# Side-chain preferences of a minibinder against an N-acetyltransferase domain-containing protein

The starting design was a minibinder of 63 residues, modelled as three helices and a short tail lying against an N-acetyltransferase domain-containing protein. All structures and all effects on binding were computed predictions, and none was measured.

Target sequence: MSVFVKGKVIHTKRLVMRKPNIEDVDQFYNILKKEAVGQWLAKSRGMSIDETKDYMSQLILHWEQYDFGVWLLFKNETGQLLGHCGLRKVNETGETEIMYLLDPEYWRNGYASEAAEASIQYATETMNLKRIIARVKVANENSKKLLRKLGFTYTQDVDHSGRLLSYFELNTSSDGL

Starting binder sequence: DDDDEEDKEFMKKMRKVLELFLNKMGDGINRKKFEEFEEYEKKGLAKEFQKKLEKIFDELYLQ

Predicted structure:
Amino acid sequence: MSVFVKGKVIHTKRLVMRKPNIEDVDQFYNILKKEAVGQWLAKSRGMSIDETKDYMSQLILHWEQYDFGVWLLFKNETGQLLGHCGLRKVNETGETEIMYLLDPEYWRNGYASEAAEASIQYATETMNLKRIIARVKVANENSKKLLRKLGFTYTQDVDHSGRLLSYFELNTSSDGL
Amino acid sequence: DDDDEEDKEFMKKMRKVLELFLNKMGDGINRKKFEEFEEYEKKGLAKEFQKKLEKIFDELYLQ
């Protein structure tokens, strides 16, 4: 898959991945409010507009603080927002995790895989990261399948604030990555 | 020391982001968050504020 990076913008076959801006809040909310999305979020429900503003501010702050973060995903042909994907520092452990979430309209079309592959390439080639983790709800079998396709290996299940999560890891210093 | 400088940079960046939201969105929730941030800033509690943000993130998003 051909990936092209210009500054902090990633271009894939079908996507433009760019940093979140405050003006994106309403479009982002239209995705995050959906209950099909919300079942996989921490509260097992769609976000309110105020929760979306909180979440967006943290994504923007992460870029300001660390000069990397989570991208919003836009379809090349239409400019429509599909979701978000990228990397986040887990401050307590210092580990970097991959995150992804798409509008249900775009599920099962390879967009999450396309964005995640581009994010991993950015982590290895631009950030020189040697290891990426992922944390997913144990019932989220589709996300687990995606992680395995991307080369992540299951490590353990952990109780995180009352939610059981499956941890996965990818060692990016391996040959072929 | 180095921790103090890192804490000052974190709070400066957080102020920038919060002011952007306050200036662009202008609602009471953003004003309340900004006033809360200023109390942490005045007291030099950067690490405590960072931990608060991590907890909020964990309560909003996990895939």

Binder helix 1 laid Met14, Val17, Leu20, Phe21 and Met25 across a hydrophobic surface that included target Ile22, Val25, Met56, Ile60 and Leu61. Helix 2 faced target Asp50 and Asp54. In helix 3 and the tail, binder Phe57 and Tyr61 rested on target Tyr55 and Met99, and the end of the chain reached target Tyr100 and Lys137. Each subsequent design introduced one binder mutation into the running best.

1. K33R replaced a helix 2 lysine that formed a salt bridge with target Asp54. The predicted result was an improvement, and this design became the running best. Arginine kept the same bridge, and its broad guanidinium group may have engaged the carboxylate more favorably than the lysine amine had.

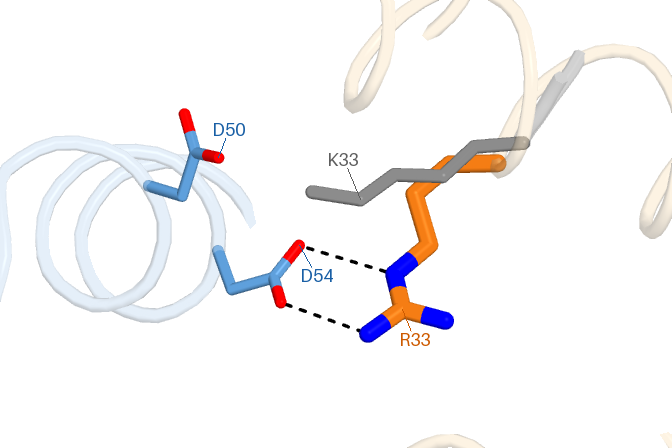
K33R beside target Asp50 and Asp54, with the old side chain in gray, the new one in orange and target residues in blue. Dashes in these pictures mark polar contacts in a single prediction; the text goes by what most predictions agree on, which may be fewer bonds.

2. D58G removed a helix 3 side chain that hydrogen-bonded to target His160. With this mutation, binding was expected to weaken greatly. Gly58 made only a backbone hydrogen bond to target Arg163. Glycine is flexible and a poor helix former, so it may have loosened the end of helix 3.

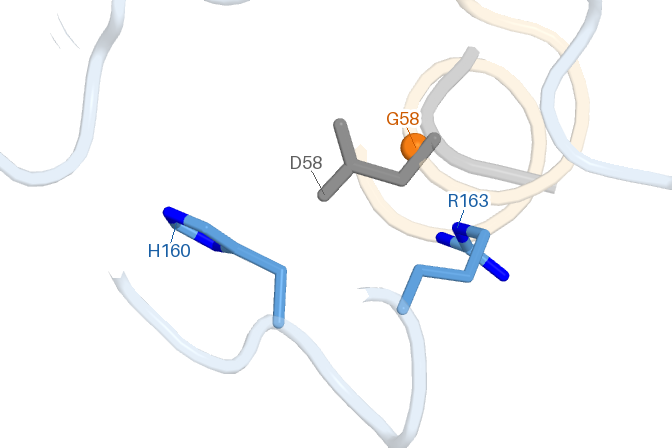
D58G with target His160 and Arg163.

3. D58P exchanged the same aspartate, the partner of target His160, for proline. Modeling suggested that the binder lost much of its affinity. It shifted on the target, bringing Pro58 against target Leu41 and Tyr55, while binder Lys16 lost its salt bridge to target Glu64. Proline lacks the amide hydrogen needed for helical bonding and probably disturbed the backbone.

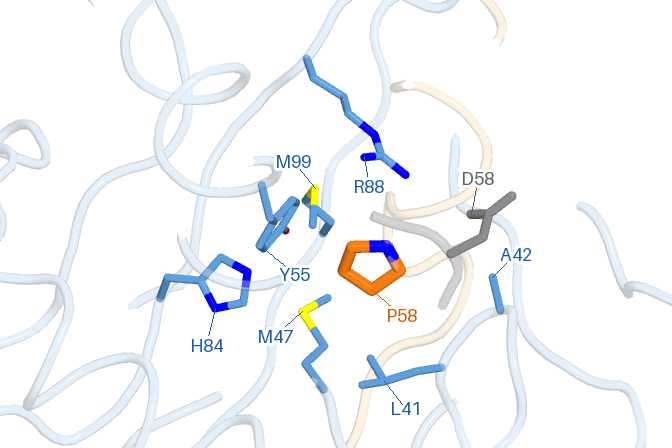
D58P, with the old binder laid onto the new pose, among target residues including Leu41, Tyr55, Arg88 and Met99.

4. E54N altered a helix 3 glutamate that lay against target Asn91 and hydrogen-bonded to it. In prediction this was a neutral change, and it was not kept. Asparagine preserved both interactions, suggesting that this contact needed no negative charge.

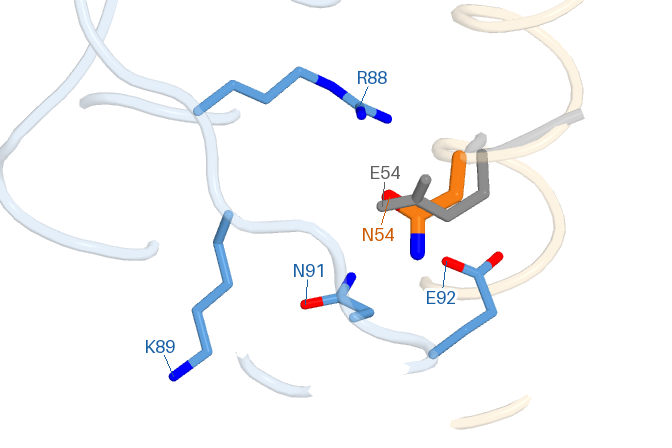
E54N near target Arg88, Lys89, Asn91 and Glu92.

5. I29E replaced a helix 2 isoleucine that, in the running best, rested on target Asp50, Lys53 and Asp54. Once it was applied, the predicted hold on the target weakened sharply. Glu29 only grazed Asp50. The likely cost was lost packing, compounded by placing a carboxylate near two acidic residues.

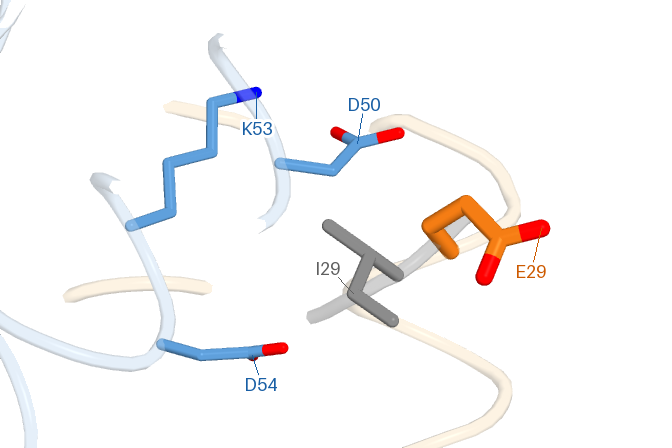
I29E facing target Asp50, Lys53 and Asp54.

6. Q63L changed the terminal glutamine, which touched target Tyr100 and shared a backbone hydrogen bond with target Lys137. The modelled binder retained its affinity, and the running best stood. Leu63 instead met target His160, with its backbone bonded to target Arg163, so the tail apparently had alternative placements of similar value.

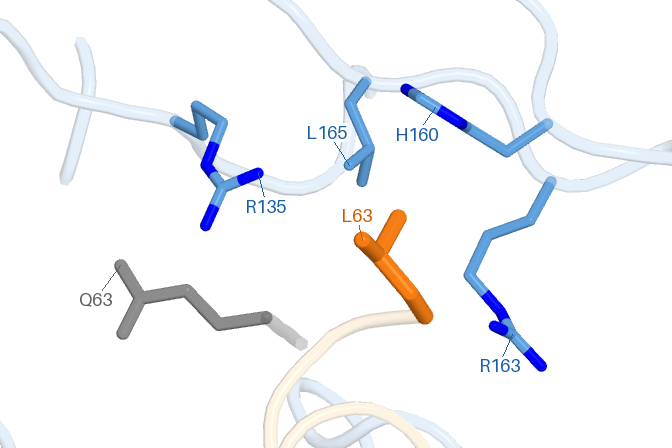
Q63L, with the old binder superposed on the new pose, near target Arg135, His160, Arg163 and Leu165.

7. K24Y replaced a helix 1 lysine that leaned on target Ile22 and paired with target Glu23. The computed outcome was a setback. Tyr24 touched both residues but could not form the salt bridge, which suggested that charge mattered more here than aromatic surface.

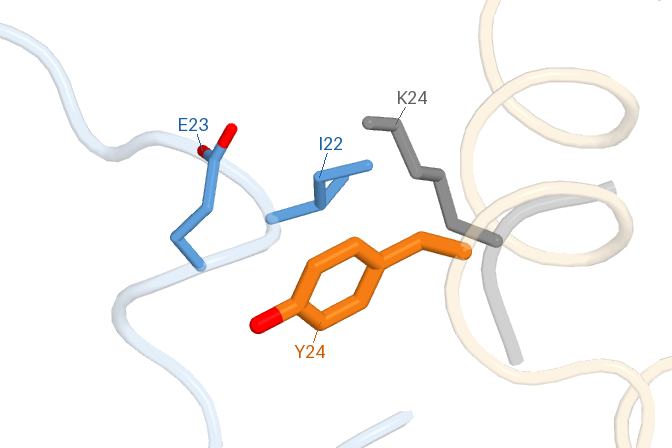
K24Y beside target Ile22 and Glu23.

8. I56T put a smaller, polar residue in place of a helix 3 isoleucine that contacted target Gln58. Binding was expected to persist essentially unchanged, and the mutation was not carried forward. Threonine, also branched at its beta carbon, still reached Gln58 and seemed an adequate substitute.

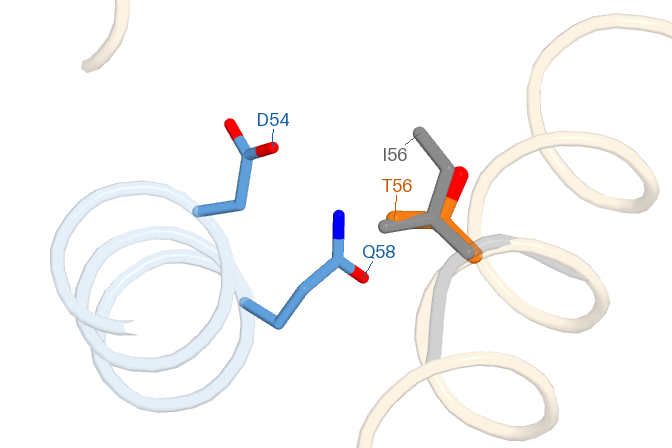
I56T with target Asp54 and Gln58.

9. Q63N shortened the terminal residue that met target Tyr100 and Lys137. Modeling indicated that affinity was retained, and glutamine stayed. Asn63 gave up those contacts and settled against target His160, again implying a tolerant chain end.

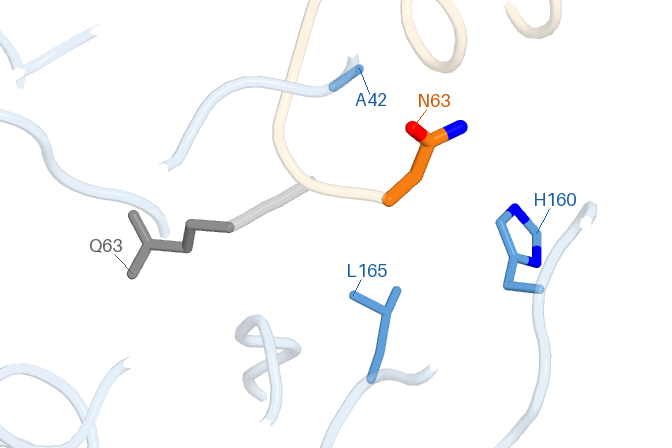
Q63N, with the old binder overlaid on the new pose, near target Ala42, His160 and Leu165.

10. R33L substituted leucine for the arginine bridged to target Asp54. The prediction was a large setback. Leu33 found no stable contact with the target. Since both lysine and arginine had formed the bridge, the position appeared to need a long, positively charged side chain.

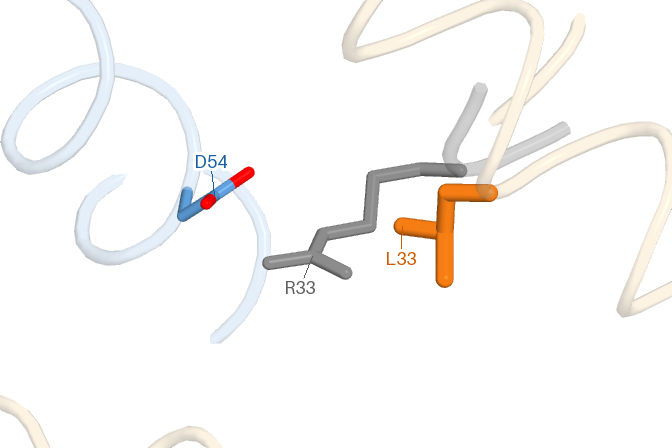
R33L opposite target Asp54.

11. I29D placed aspartate where isoleucine lay against target Asp50, Lys53 and Asp54. With it in place, association was predicted to weaken severely. Asp29 sat close to the like charge of Asp50, and binder Lys16 lost its bridge to target Glu64. As with glutamate, repulsion and lost packing were plausible causes.

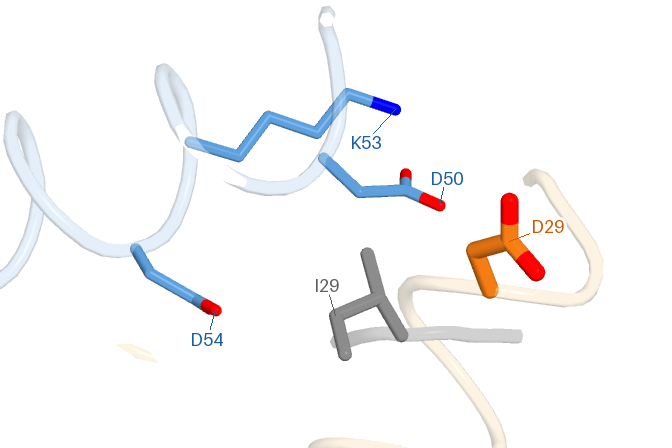
I29D facing target Asp50, Lys53 and Asp54.

12. L20I moved the branch point of a helix 1 leucine that covered target Ile22. In the model the binder kept about the same affinity, and leucine was retained. Ile20 only brushed Ile22, perhaps at little cost because binder Phe21, Lys24 and Met25 also contacted that residue.

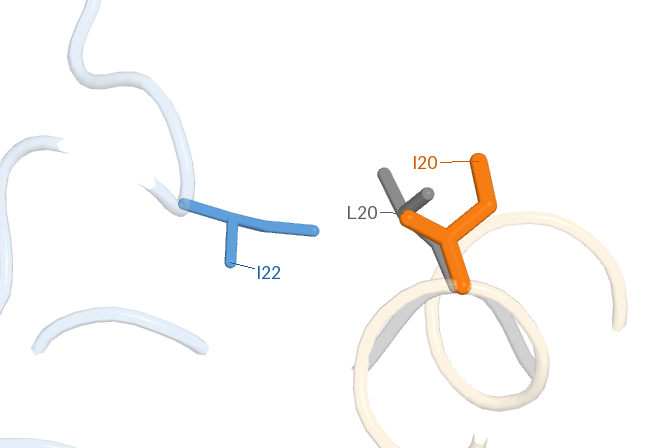
L20I beside target Ile22.

13. I56K introduced a positive charge at the isoleucine adjoining target Gln58. This amounted to a predicted setback. Lys56 traded that contact for a salt bridge with target Asp54, so the contacts alone did not explain the loss. One possibility was unfavorable crowding of positive charge, since binder Arg33 already engaged the same aspartate.

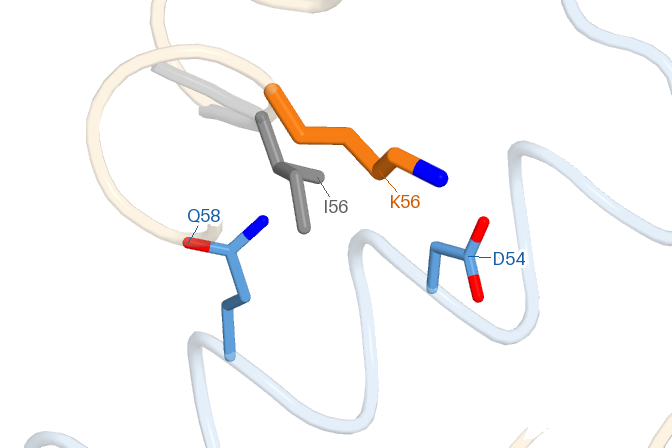
I56K with target Asp54 and Gln58.

14. M25F replaced the methionine at the end of helix 1, which sat among target Ile22, Val25 and Lys53. With this mutation, binding was expected to strengthen, and K33R+M25F became the running best. Phe25 kept the same partners, while target Lys53 gained contact with binder Phe21 and lost its bridge to binder Asp27. The rigid ring probably filled this largely nonpolar site better than the flexible methionine.

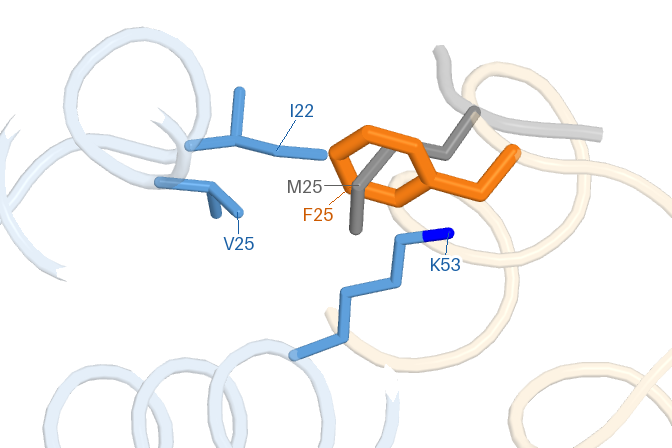
M25F among target Ile22, Val25 and Lys53.

15. Q50T shortened a helix 3 glutamine that hydrogen-bonded to target Tyr66. Modeling suggested that affinity matched that of the new running best, which remained in place. Thr50 bonded to the neighboring target Gln65 instead, apparently an even exchange.

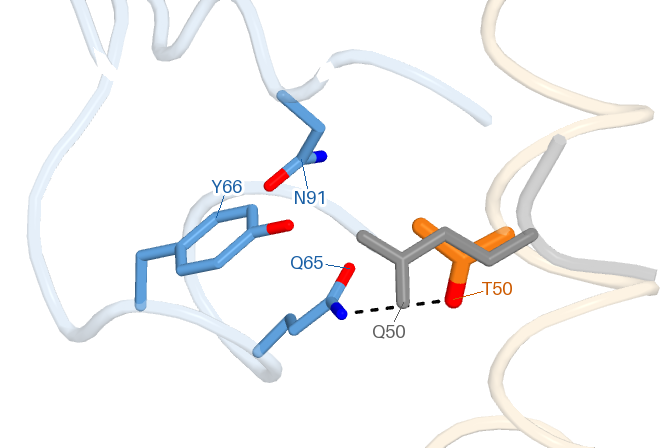
Q50T near target Gln65, Tyr66 and Asn91.

16. D58L replaced the helix 3 aspartate, which now formed a salt bridge with target Arg88. The computed effect was neutral, and the mutation was not adopted. Leu58 lost the bridge and made a backbone hydrogen bond to target Arg163. Leucine favors helices, so its tolerance suggested that glycine and proline had acted mainly through the backbone, although they were tested before M25F was added.

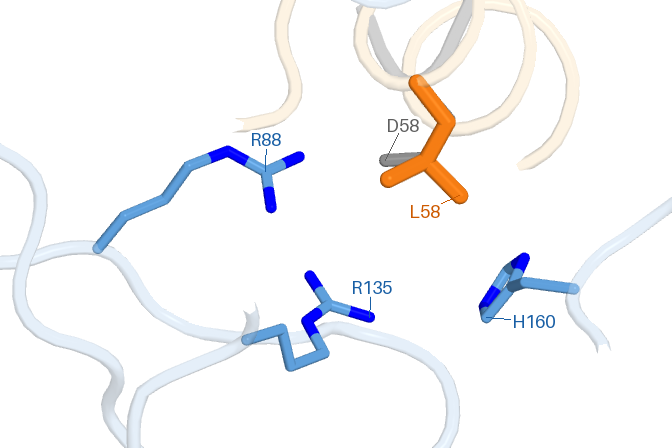
D58L with target Arg88, Arg135 and His160.

17. F10L reduced the size of a helix 1 residue resting on target Gln65. When it was applied, predicted binding strengthened, and it joined the running best. Leu10 still touched Gln65, and nearby, binder Lys13 and Lys16 gained packing against target Gln65 and Glu64, respectively. The smaller side chain may have let this stretch of helix seat more closely.

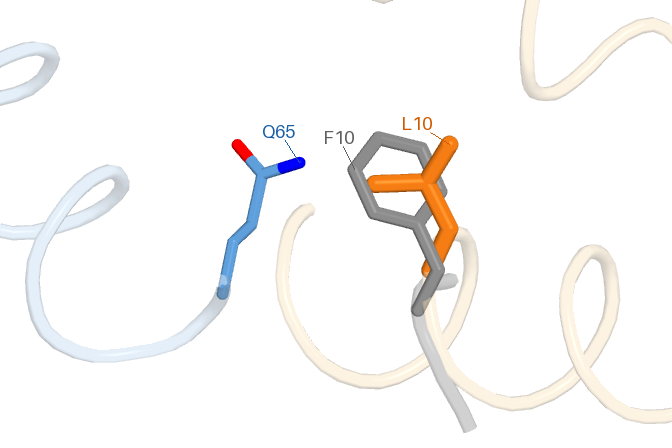
F10L beside target Gln65.

18. Q63R changed the terminal glutamine, by now held only through its backbone bond to target Lys137. Binding was expected to remain much the same, so the running best was unchanged. Arg63 lay against target Trp40, Leu41 and Lys137 and hydrogen-bonded to the Trp40 backbone. These gains may have been offset by repulsion from Lys137 and by loss of the bond between binder Tyr61 and the target Tyr100 backbone.

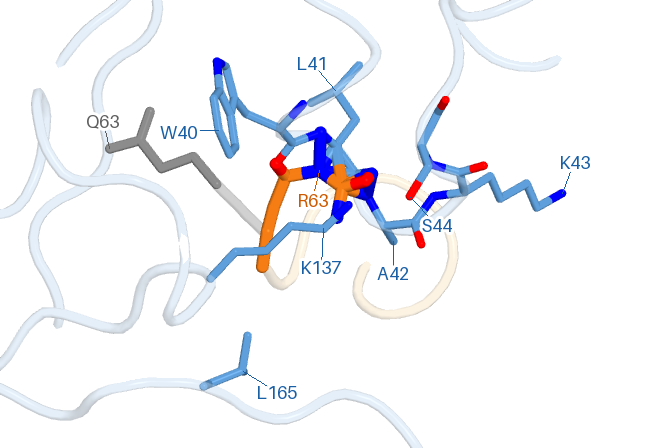
Q63R among target residues including Trp40, Leu41, Lys43 and Lys137.

19. L53M exchanged a helix 3 leucine touching target Gln58 for methionine. The binder retained its modelled affinity, and the mutation was not kept. Met53 made the same contact, suggesting that either nonpolar side chain sufficed.

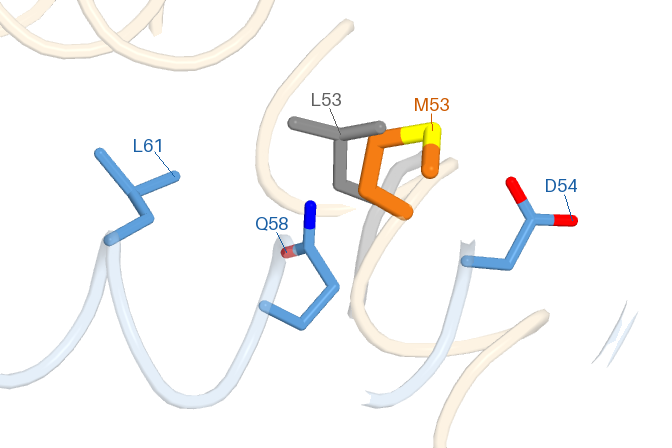
L53M near target Asp54, Gln58 and Leu61.

The best design overall was F10L+M25F+K33R. Its predicted binding ranked far above that of the starting design, and its interface was modelled with confidence.

Final binder sequence: DDDDEEDKELMKKMRKVLELFLNKFGDGINRKRFEEFEEYEKKGLAKEFQKKLEKIFDELYLQ

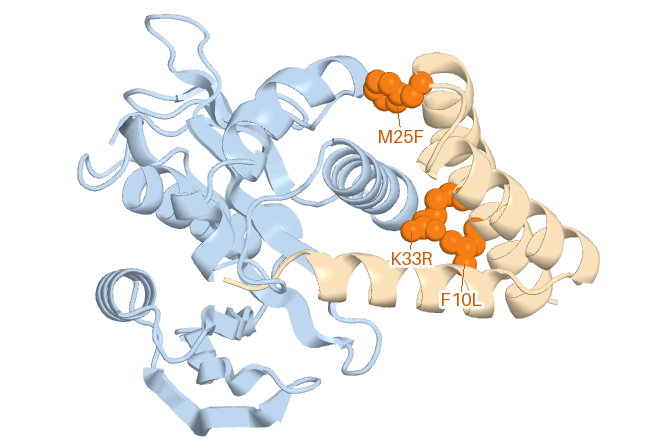
The final complex, with the target in pale blue, the binder in pale orange and the side chains that differ from the start as orange spheres.

Taken together, the predictions favored hydrophobic coverage of the target's helices, flanked by complementary charges. On binder helix 1, Met14, Val17, Phe21 and Phe25 covered the surface running from target Leu61 to Ile22 and Val25. Phenylalanine was preferred to methionine at binder position 25, whereas leucine was preferred to phenylalanine at position 10, so the value of bulk depended on the site. Binder Phe57 and Tyr61 formed a second patch on target Tyr55 and Met99, although they, like Met14, Val17 and Phe21, were never varied.

Opposite the target's acidic residues, the predictions favored lysine at binder position 24 for Glu23, arginine at position 33 for Asp54, and nonpolar isoleucine at position 29 beside Asp50. They disfavored removing either positive charge, placing an acid at position 29, adding lysine at position 56, or putting glycine or proline into the helix at position 58. Binder positions 20, 50, 53, 54 and 63 accepted the substitutions tried with little predicted gain or loss.